# Substitutions at the interface of a nanobody and an HTH araC/xylS-type domain-containing protein

The target is an HTH araC/xylS-type domain-containing protein from Flavobacteriaceae.

Target sequence: MFGQWKKVKYTCALMKIETKEDASGKIYGRFMKLLDEQFPVHDIYSLPVERRPSEYAKELHIHVNHLNRVVKKHLGKTTTQVISERVLEESKRLLENTPYSIIEISIVLGFSEPSHFSYFFKKRAGSSPVFYREVKNKKDSWI

Starting nanobody, numbered sequentially: DVQLQASGGGSVQAGGSLRLSCVASQNISNMRAVGWYRQVPGSQRERVALIAGSYIFYAGSVEGRFTISRDNAKNSIYLQMNNLKPEDSAVYYCRAASFRDYWGQGTQVTVSS

Predicted complex (target, then binder):
Amino acid sequence: MFGQWKKVKYTCALMKIETKEDASGKIYGRFMKLLDEQFPVHDIYSLPVERRPSEYAKELHIHVNHLNRVVKKHLGKTTTQVISERVLEESKRLLENTPYSIIEISIVLGFSEPSHFSYFFKKRAGSSPVFYREVKNKKDSWI
Amino acid sequence: DVQLQASGGGSVQAGGSLRLSCVASQNISNMRAVGWYRQVPGSQRERVALIAGSYIFYAGSVEGRFTISRDNAKNSIYLQMNNLKPEDSAVYYCRAASFRDYWGQGTQVTVSS
Repeated sequence: MFGQWKKVKYTCALMKIETKEDASGKIYGRFMKLLDEQFPVHDIYSLPVERRPSEYAKELHIHVNHLNRVVKKHLGKTTTQVISERVLEESKRLLENTPYSIIEISIVLGFSEPSHFSYFFKKRAGSSPVFYREVKNKKDSWI
Repeated sequence: DVQLQASGGGSVQAGGSLRLSCVASQNISNMRAVGWYRQVPGSQRERVALIAGSYIFYAGSVEGRFTISRDNAKNSIYLQMNNLKPEDSAVYYCRAASFRDYWGQGTQVTVSS
């Protein structure tokens, strides 16, 4: 019974994929798996998140330009944008739900300098990581 | 695949020093992290020191006594161990990590009181 469900779903995915789309869809799926498996960050001793598109391409055994084309085709975004969106989501989770310092968060999320993380976060979330955490802590305290 | 060759272990009296070396078969400058771990028989492997980007971490038990470094031109990772204590006795393993983990074969460190 369970094997039947997996077989049908797998077969349907293959039937939807034609020539170029099969190869592109497989690369896209493998990229998303590599990205998603790094999250959630379990502690500050986890391996830092990989933020460099070239390292994903290297693991997939393709050139980074090919990866960029595949990601753009499937999501309409650059590979860096897709990675950054997931990193932003995780940065908010860590700021809200852990006592980790801004430095510790920047390291585990793969930033080379804490100032790069702070700039990244402010640009996308609208406030510094410190202020974001302070607002969250005040709301939790009042509620 | 990347192969790591650890060396520099040996026997030393308490208070002595050793320098461990780990040579990689390929360029490791782009690894997400490189480090040293140690294990005594029957225990879990524990992190001793780690370089991740520009950041360096040490286990509390070795901080101030051990220094990790790397030489990207030589594809090498080092652990300078000073003021060694009997509790530092273990097999020391180097690690280089990207999306894949690579481990050295280990080098034995034995510290006599």

All structures, and all gains or losses in binding, are computational predictions that no measurement has confirmed.

## CDR1 and CDR3 beside the target's charged residues

Our calculations indicate that Asn30→Glu/Arg100→Ile disfavors complex formation relative to the starting design, which remains the reference. In CDR1, Glu30 keeps the backbone hydrogen bond to target Arg52 and adds a salt bridge with Lys58, but lies near the like-charged Glu55. In CDR3, Ile100 only grazes target Glu59, giving up the arginine's packing and salt bridge. Either the repulsion or the lost ion pair could be responsible.

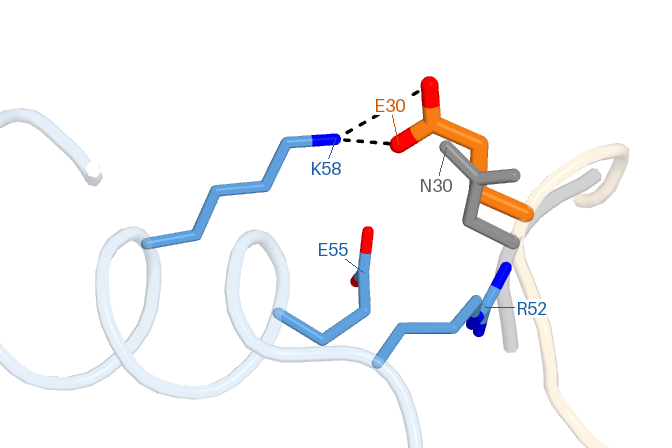
Asn30→Glu is shown with the old side chain in gray, the new one in orange, and target Arg52, Glu55 and Lys58 in blue. These views use one predicted model apiece and draw its polar contacts as dashes; the description keeps to bonds found in a majority of the models.

The Asn30→Val mutant is predicted to bind about as well as the reference and is not retained. Valine preserves the hydrogen bond to target Arg52, which uses the binder's backbone and so needs no polar side chain.

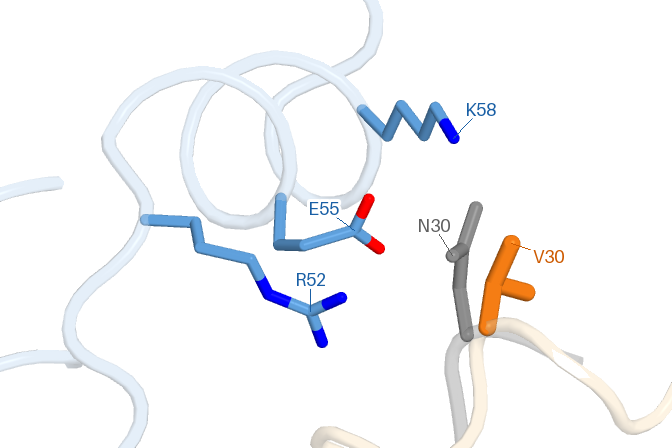
Asn30→Val is shown with target Arg52, Glu55 and Lys58.

## CDR2 and its neighbors at the hydrophobic surface

Per the model, Tyr55→Met probably leaves recognition of the target intact, and the reference stands. This CDR2 tyrosine rests on target Ile107, Ser112 and Pro114, while methionine also reaches Ser106, Phe111 and Glu113. The flexible chain touches more residues, but perhaps only makes up for the lost ring.

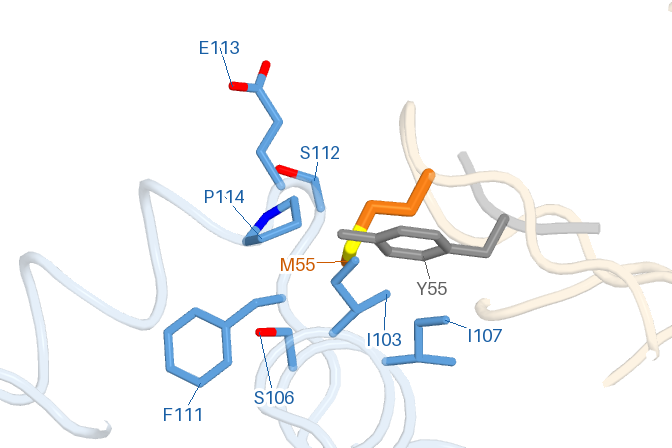
Tyr55→Met is shown with target Ser106, Ile107 and Phe111 through Pro114.

Our calculations indicate that Tyr55→Trp favors complex formation, making this mutant the reference. Tryptophan keeps contact with target Ile107 and Pro114, extends to Ile103 and hydrogen-bonds to the backbone of Phe111. The indole probably suits the site because it combines a broad, rigid nonpolar face with a hydrogen-bond donor.

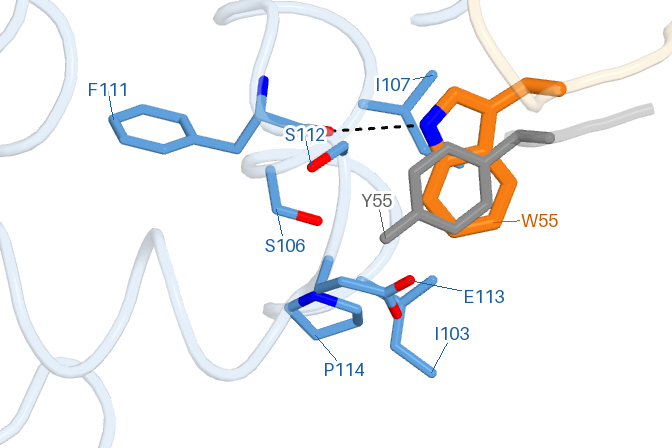
Tyr55→Trp is shown with target Ile103, Ile107, Phe111 and Pro114.

The Ala33→Leu/Ser54→Asn mutant is predicted to bind better, and both substitutions are carried forward. In CDR1, Leu33 packs against target Leu47, which alanine scarcely reaches. In CDR2, Asn54 retains serine's hydrogen bond to the backbone of target Ser112 and adds one to Glu113. Binder Arg32 also gains packing against target Pro48 and a salt bridge with Glu50. Nonpolar and polar contacts may both contribute, and neither substitution can be credited alone.

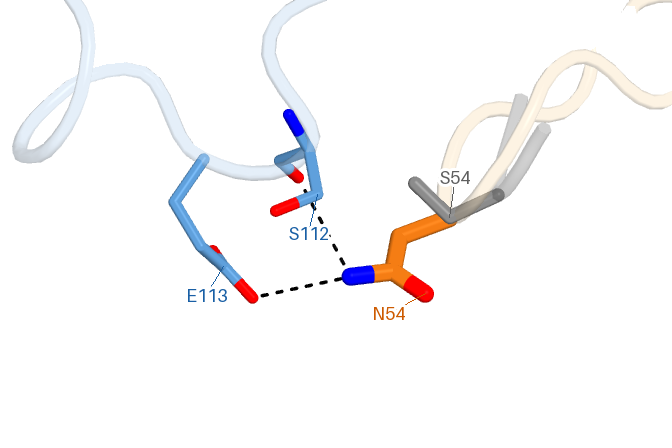
Ser54→Asn is shown with target Ser112 and Glu113.

Per the model, Gly53→Leu probably enhances recognition, and it joins the reference. Glycine makes no lasting contact from this CDR2 position, whereas leucine lies against target Pro48 and Gly110, plausibly covering surface that was left exposed. Binder Asn30 gains a hydrogen bond to target Glu55, while binder Arg32 gains contact with target Val49 and loses its hydrogen bond to Gln38.

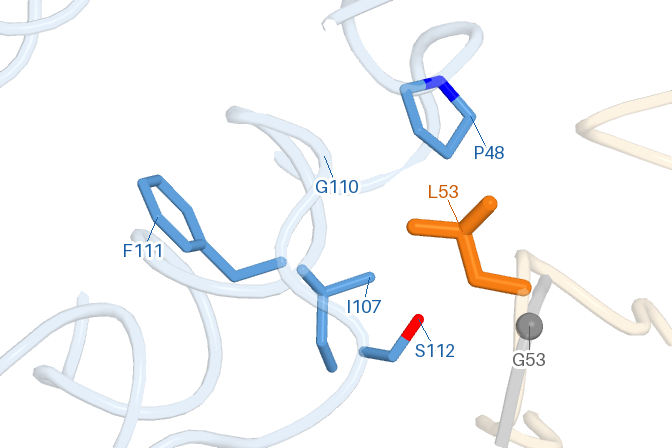
Gly53→Leu is shown with target Pro48, Gly110 and Ser112.

Our calculations indicate that Leu53→Ser/Ala97→Leu strongly disfavors complex formation, so the pair is discarded. Ser53 touches target Ser112 in place of Pro48 and Gly110. In CDR3, Leu97 meets target Leu47 more fully than alanine does, but binder Arg32 loses its packing against Leu47 and Pro48. The cost may come from removing Leu53, from crowding Arg32, or from both.

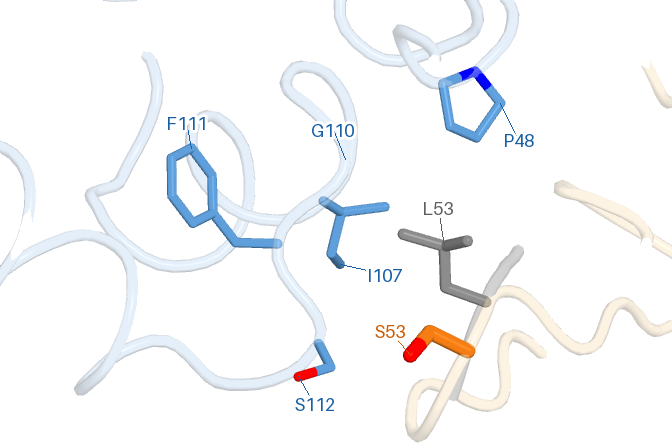
Leu53→Ser is shown with target Pro48, Gly110 and Ser112.

## The target loop from Tyr45 to Arg52

The Asn30→Asp/Arg32→Asn mutant is predicted to bind worse and is set aside. In the reference, CDR1's Arg32 lies along target Leu47 through Glu50, hydrogen-bonding to the Pro48 backbone and pairing with the Glu50 carboxylate. The shorter Asn32 offers only hydrogen bonds to target Glu50 and Arg52. Asp30 forms a salt bridge with target Lys58 but trades the hydrogen bond to Glu55 for likely repulsion. Either substitution could account for the decline.

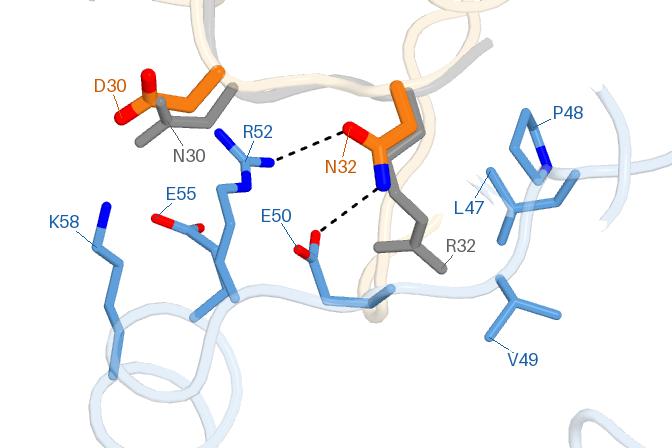
Asn30→Asp/Arg32→Asn is shown with target Leu47 through Glu50, Arg52, Glu55 and Lys58.

Per the model, Phe57→Ile probably leaves recognition intact, and the reference keeps phenylalanine. Both side chains rest on target Tyr45, suggesting that this CDR2 contact does not require an aromatic ring.

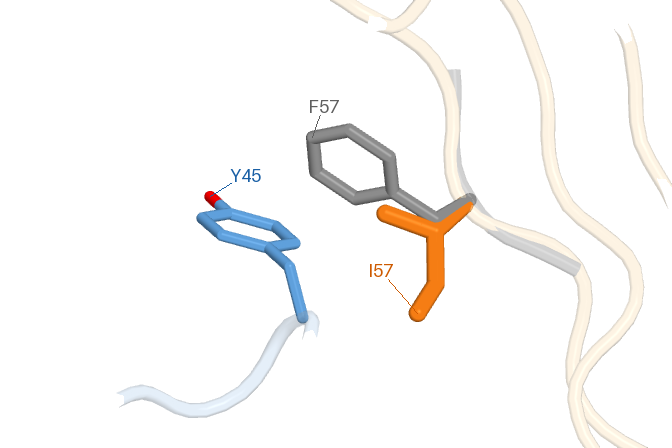
Phe57→Ile is shown with target Tyr45.

## CDR3 and CDR1 around target Glu50

Our calculations indicate that Phe99→Tyr strongly disfavors complex formation, and it is not kept. The CDR3 phenylalanine sits among target Leu34, Glu50, Tyr56 and Glu59. Tyrosine retains these neighbors, reaches Gln38 and hydrogen-bonds to Tyr56, although binder Arg100 loses its packing against target Glu59. The contacts do not readily explain so large a loss, though burying the hydroxyl may cost more than its bond returns.

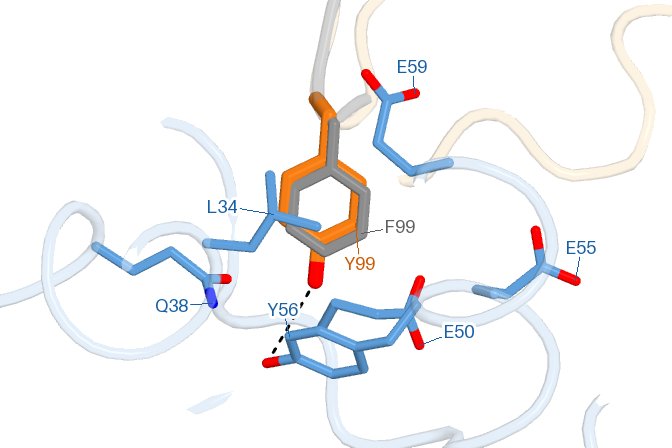
Phe99→Tyr is shown with target Leu34, Gln38, Glu50, Tyr56 and Glu59.

The Arg32→Glu mutant is predicted to bind far worse, so arginine stays. Glutamate still touches target Pro48 and Glu50, but loses Leu47, Val49 and the hydrogen bond to the Pro48 backbone. The salt bridge with Glu50 becomes an encounter between like charges. This single substitution suggests that the target loop favors a long, positively charged hydrogen-bond donor.

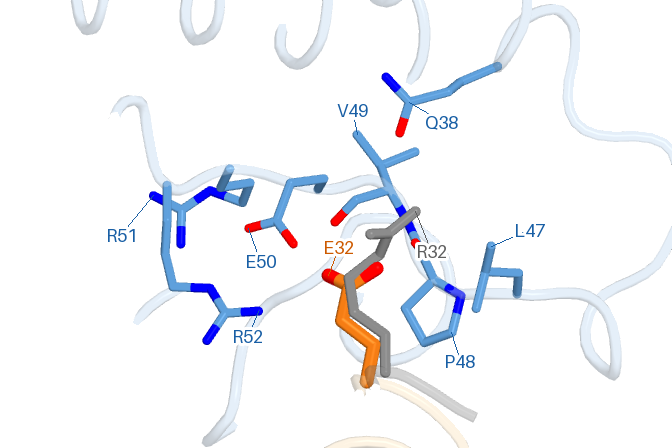
Arg32→Glu is shown with target Gln38 and Leu47 through Arg52.

Per the model, Phe99→Ser probably impairs recognition severely, and the reference is unchanged. Serine touches and hydrogen-bonds to target Glu59, but no longer reaches Leu34, Glu50 or Tyr56. A small polar group apparently cannot replace the surface that the ring covers.

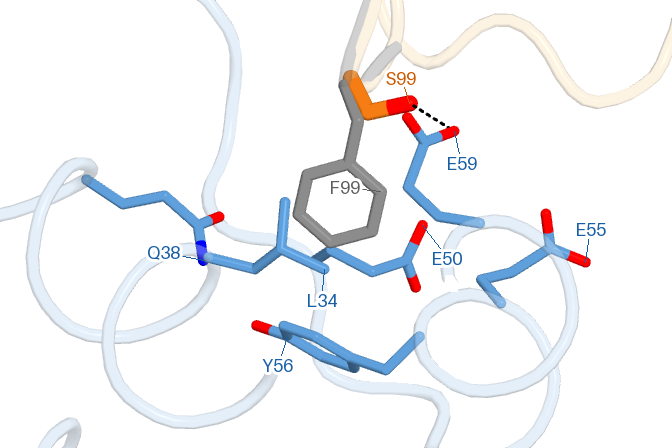
Phe99→Ser is shown with target Leu34, Glu50, Tyr56 and Glu59.

Our calculations indicate that Arg32→Leu/Ala97→Met strongly disfavors complex formation, and neither substitution is retained. Leu32 stays against target Pro48 and Glu50, but lacks arginine's hydrogen bond, salt bridge and contacts with Leu47 and Val49. Met97 adds packing against target Leu47 and Pro48, while binder Arg100 loses its packing against Glu59. Nonpolar contact seems a poor exchange for arginine's interactions, although bulk at position 97 may carry its own cost.

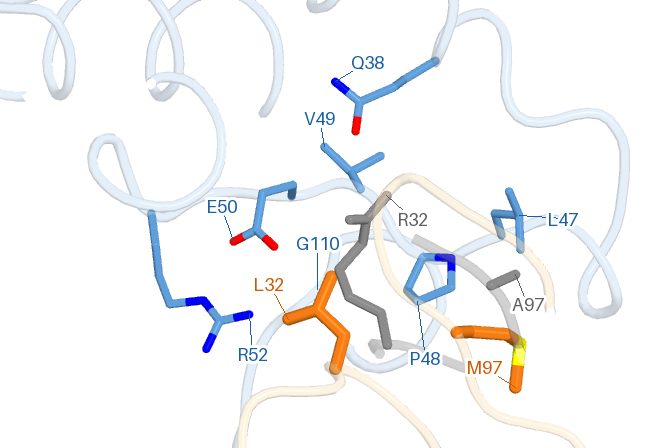
Arg32→Leu/Ala97→Met is shown with target Leu47, Pro48, Val49 and Glu50.

The Leu33→Ile/Phe99→Leu mutant is predicted to bind far worse and is discarded. Ile33 maintains contact with target Leu47, while Leu99 keeps target Glu50, Tyr56 and Glu59 but falls short of Leu34. That gap is the most visible loss, yet isoleucine's branch near the backbone could also alter how CDR1 fits.

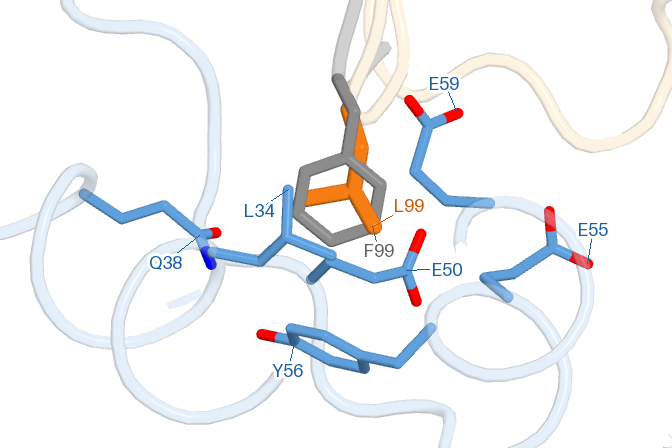
Phe99→Leu in the double mutant is shown with target Leu34, Glu50, Tyr56 and Glu59.

Per the model, Phe99→Leu alone probably impairs recognition, so the reference stands. Contact with target Leu34 again disappears, suggesting that hydrophobicity without the ring's reach is insufficient. Binder Trp55 also loses its hydrogen bond to target Phe111 and its contacts with Ser112 and Glu113. The decline is clear but smaller than the double mutant's, implying that Ile33 adds a penalty there, one its contacts do not explain.

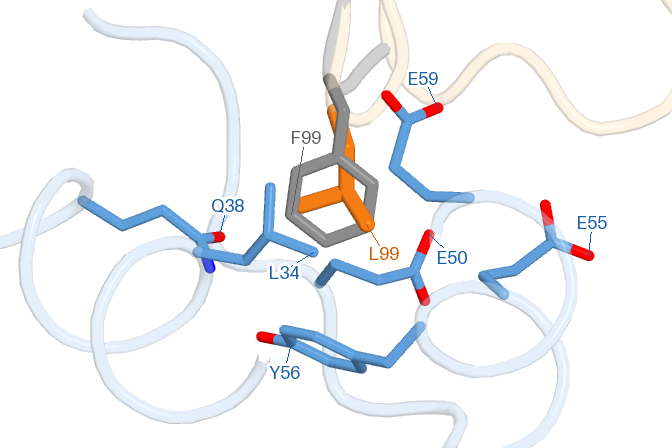
Phe99→Leu alone is shown with target Leu34, Glu50, Tyr56 and Glu59.

## The interface as a whole

The best design carries Ala33→Leu/Gly53→Leu/Ser54→Asn/Tyr55→Trp. It is predicted to bind far better than the starting nanobody, and its interface is modelled with confidence.

Final sequence: DVQLQASGGGSVQAGGSLRLSCVASQNISNMRLVGWYRQVPGSQRERVALIALNWIFYAGSVEGRFTISRDNAKNSIYLQMNNLKPEDSAVYYCRAASFRDYWGQGTQVTVSS

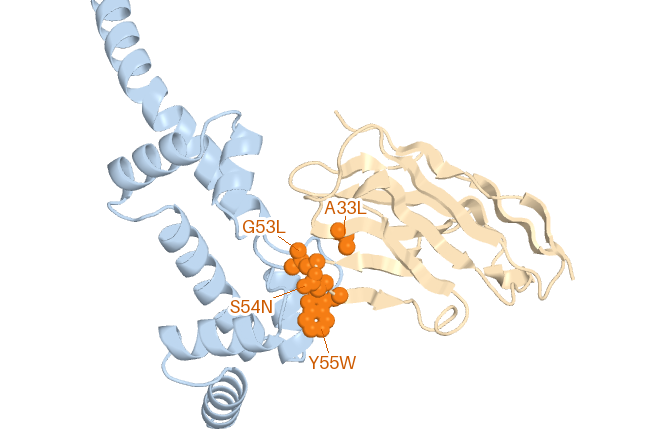
The final complex is shown with the target in pale blue, the binder in pale orange, and the side chains that differ from the start as orange spheres.

The predictions favor a binder anchored by Arg32 and Phe99. Position 32 calls for a long, positive side chain that follows target Leu47 through Glu50, and position 99 for an unsubstituted aromatic ring that reaches target Leu34. In CDR2, they favor tryptophan at 55, against target Ile103, Ile107 and Pro114, and leucine at 53, against target Pro48 and Gly110. Binder Leu33 and Asn54 are supported as a pair, although Asn54's hydrogen bonds are not evident in the final interface. Position 57 accepts either phenylalanine or isoleucine, and position 30 tolerates valine in the starting design.

The predictions argue most directly against reversing the charge at 32 and against shrinking Phe99 or adding a hydroxyl to it. More tentatively, since the evidence comes from paired substitutions, they disfavor acidic residues at 30, asparagine or leucine at 32, isoleucine at 33, serine at 53, bulky residues at 97, and loss of the salt bridge between binder Arg100 and target Glu59.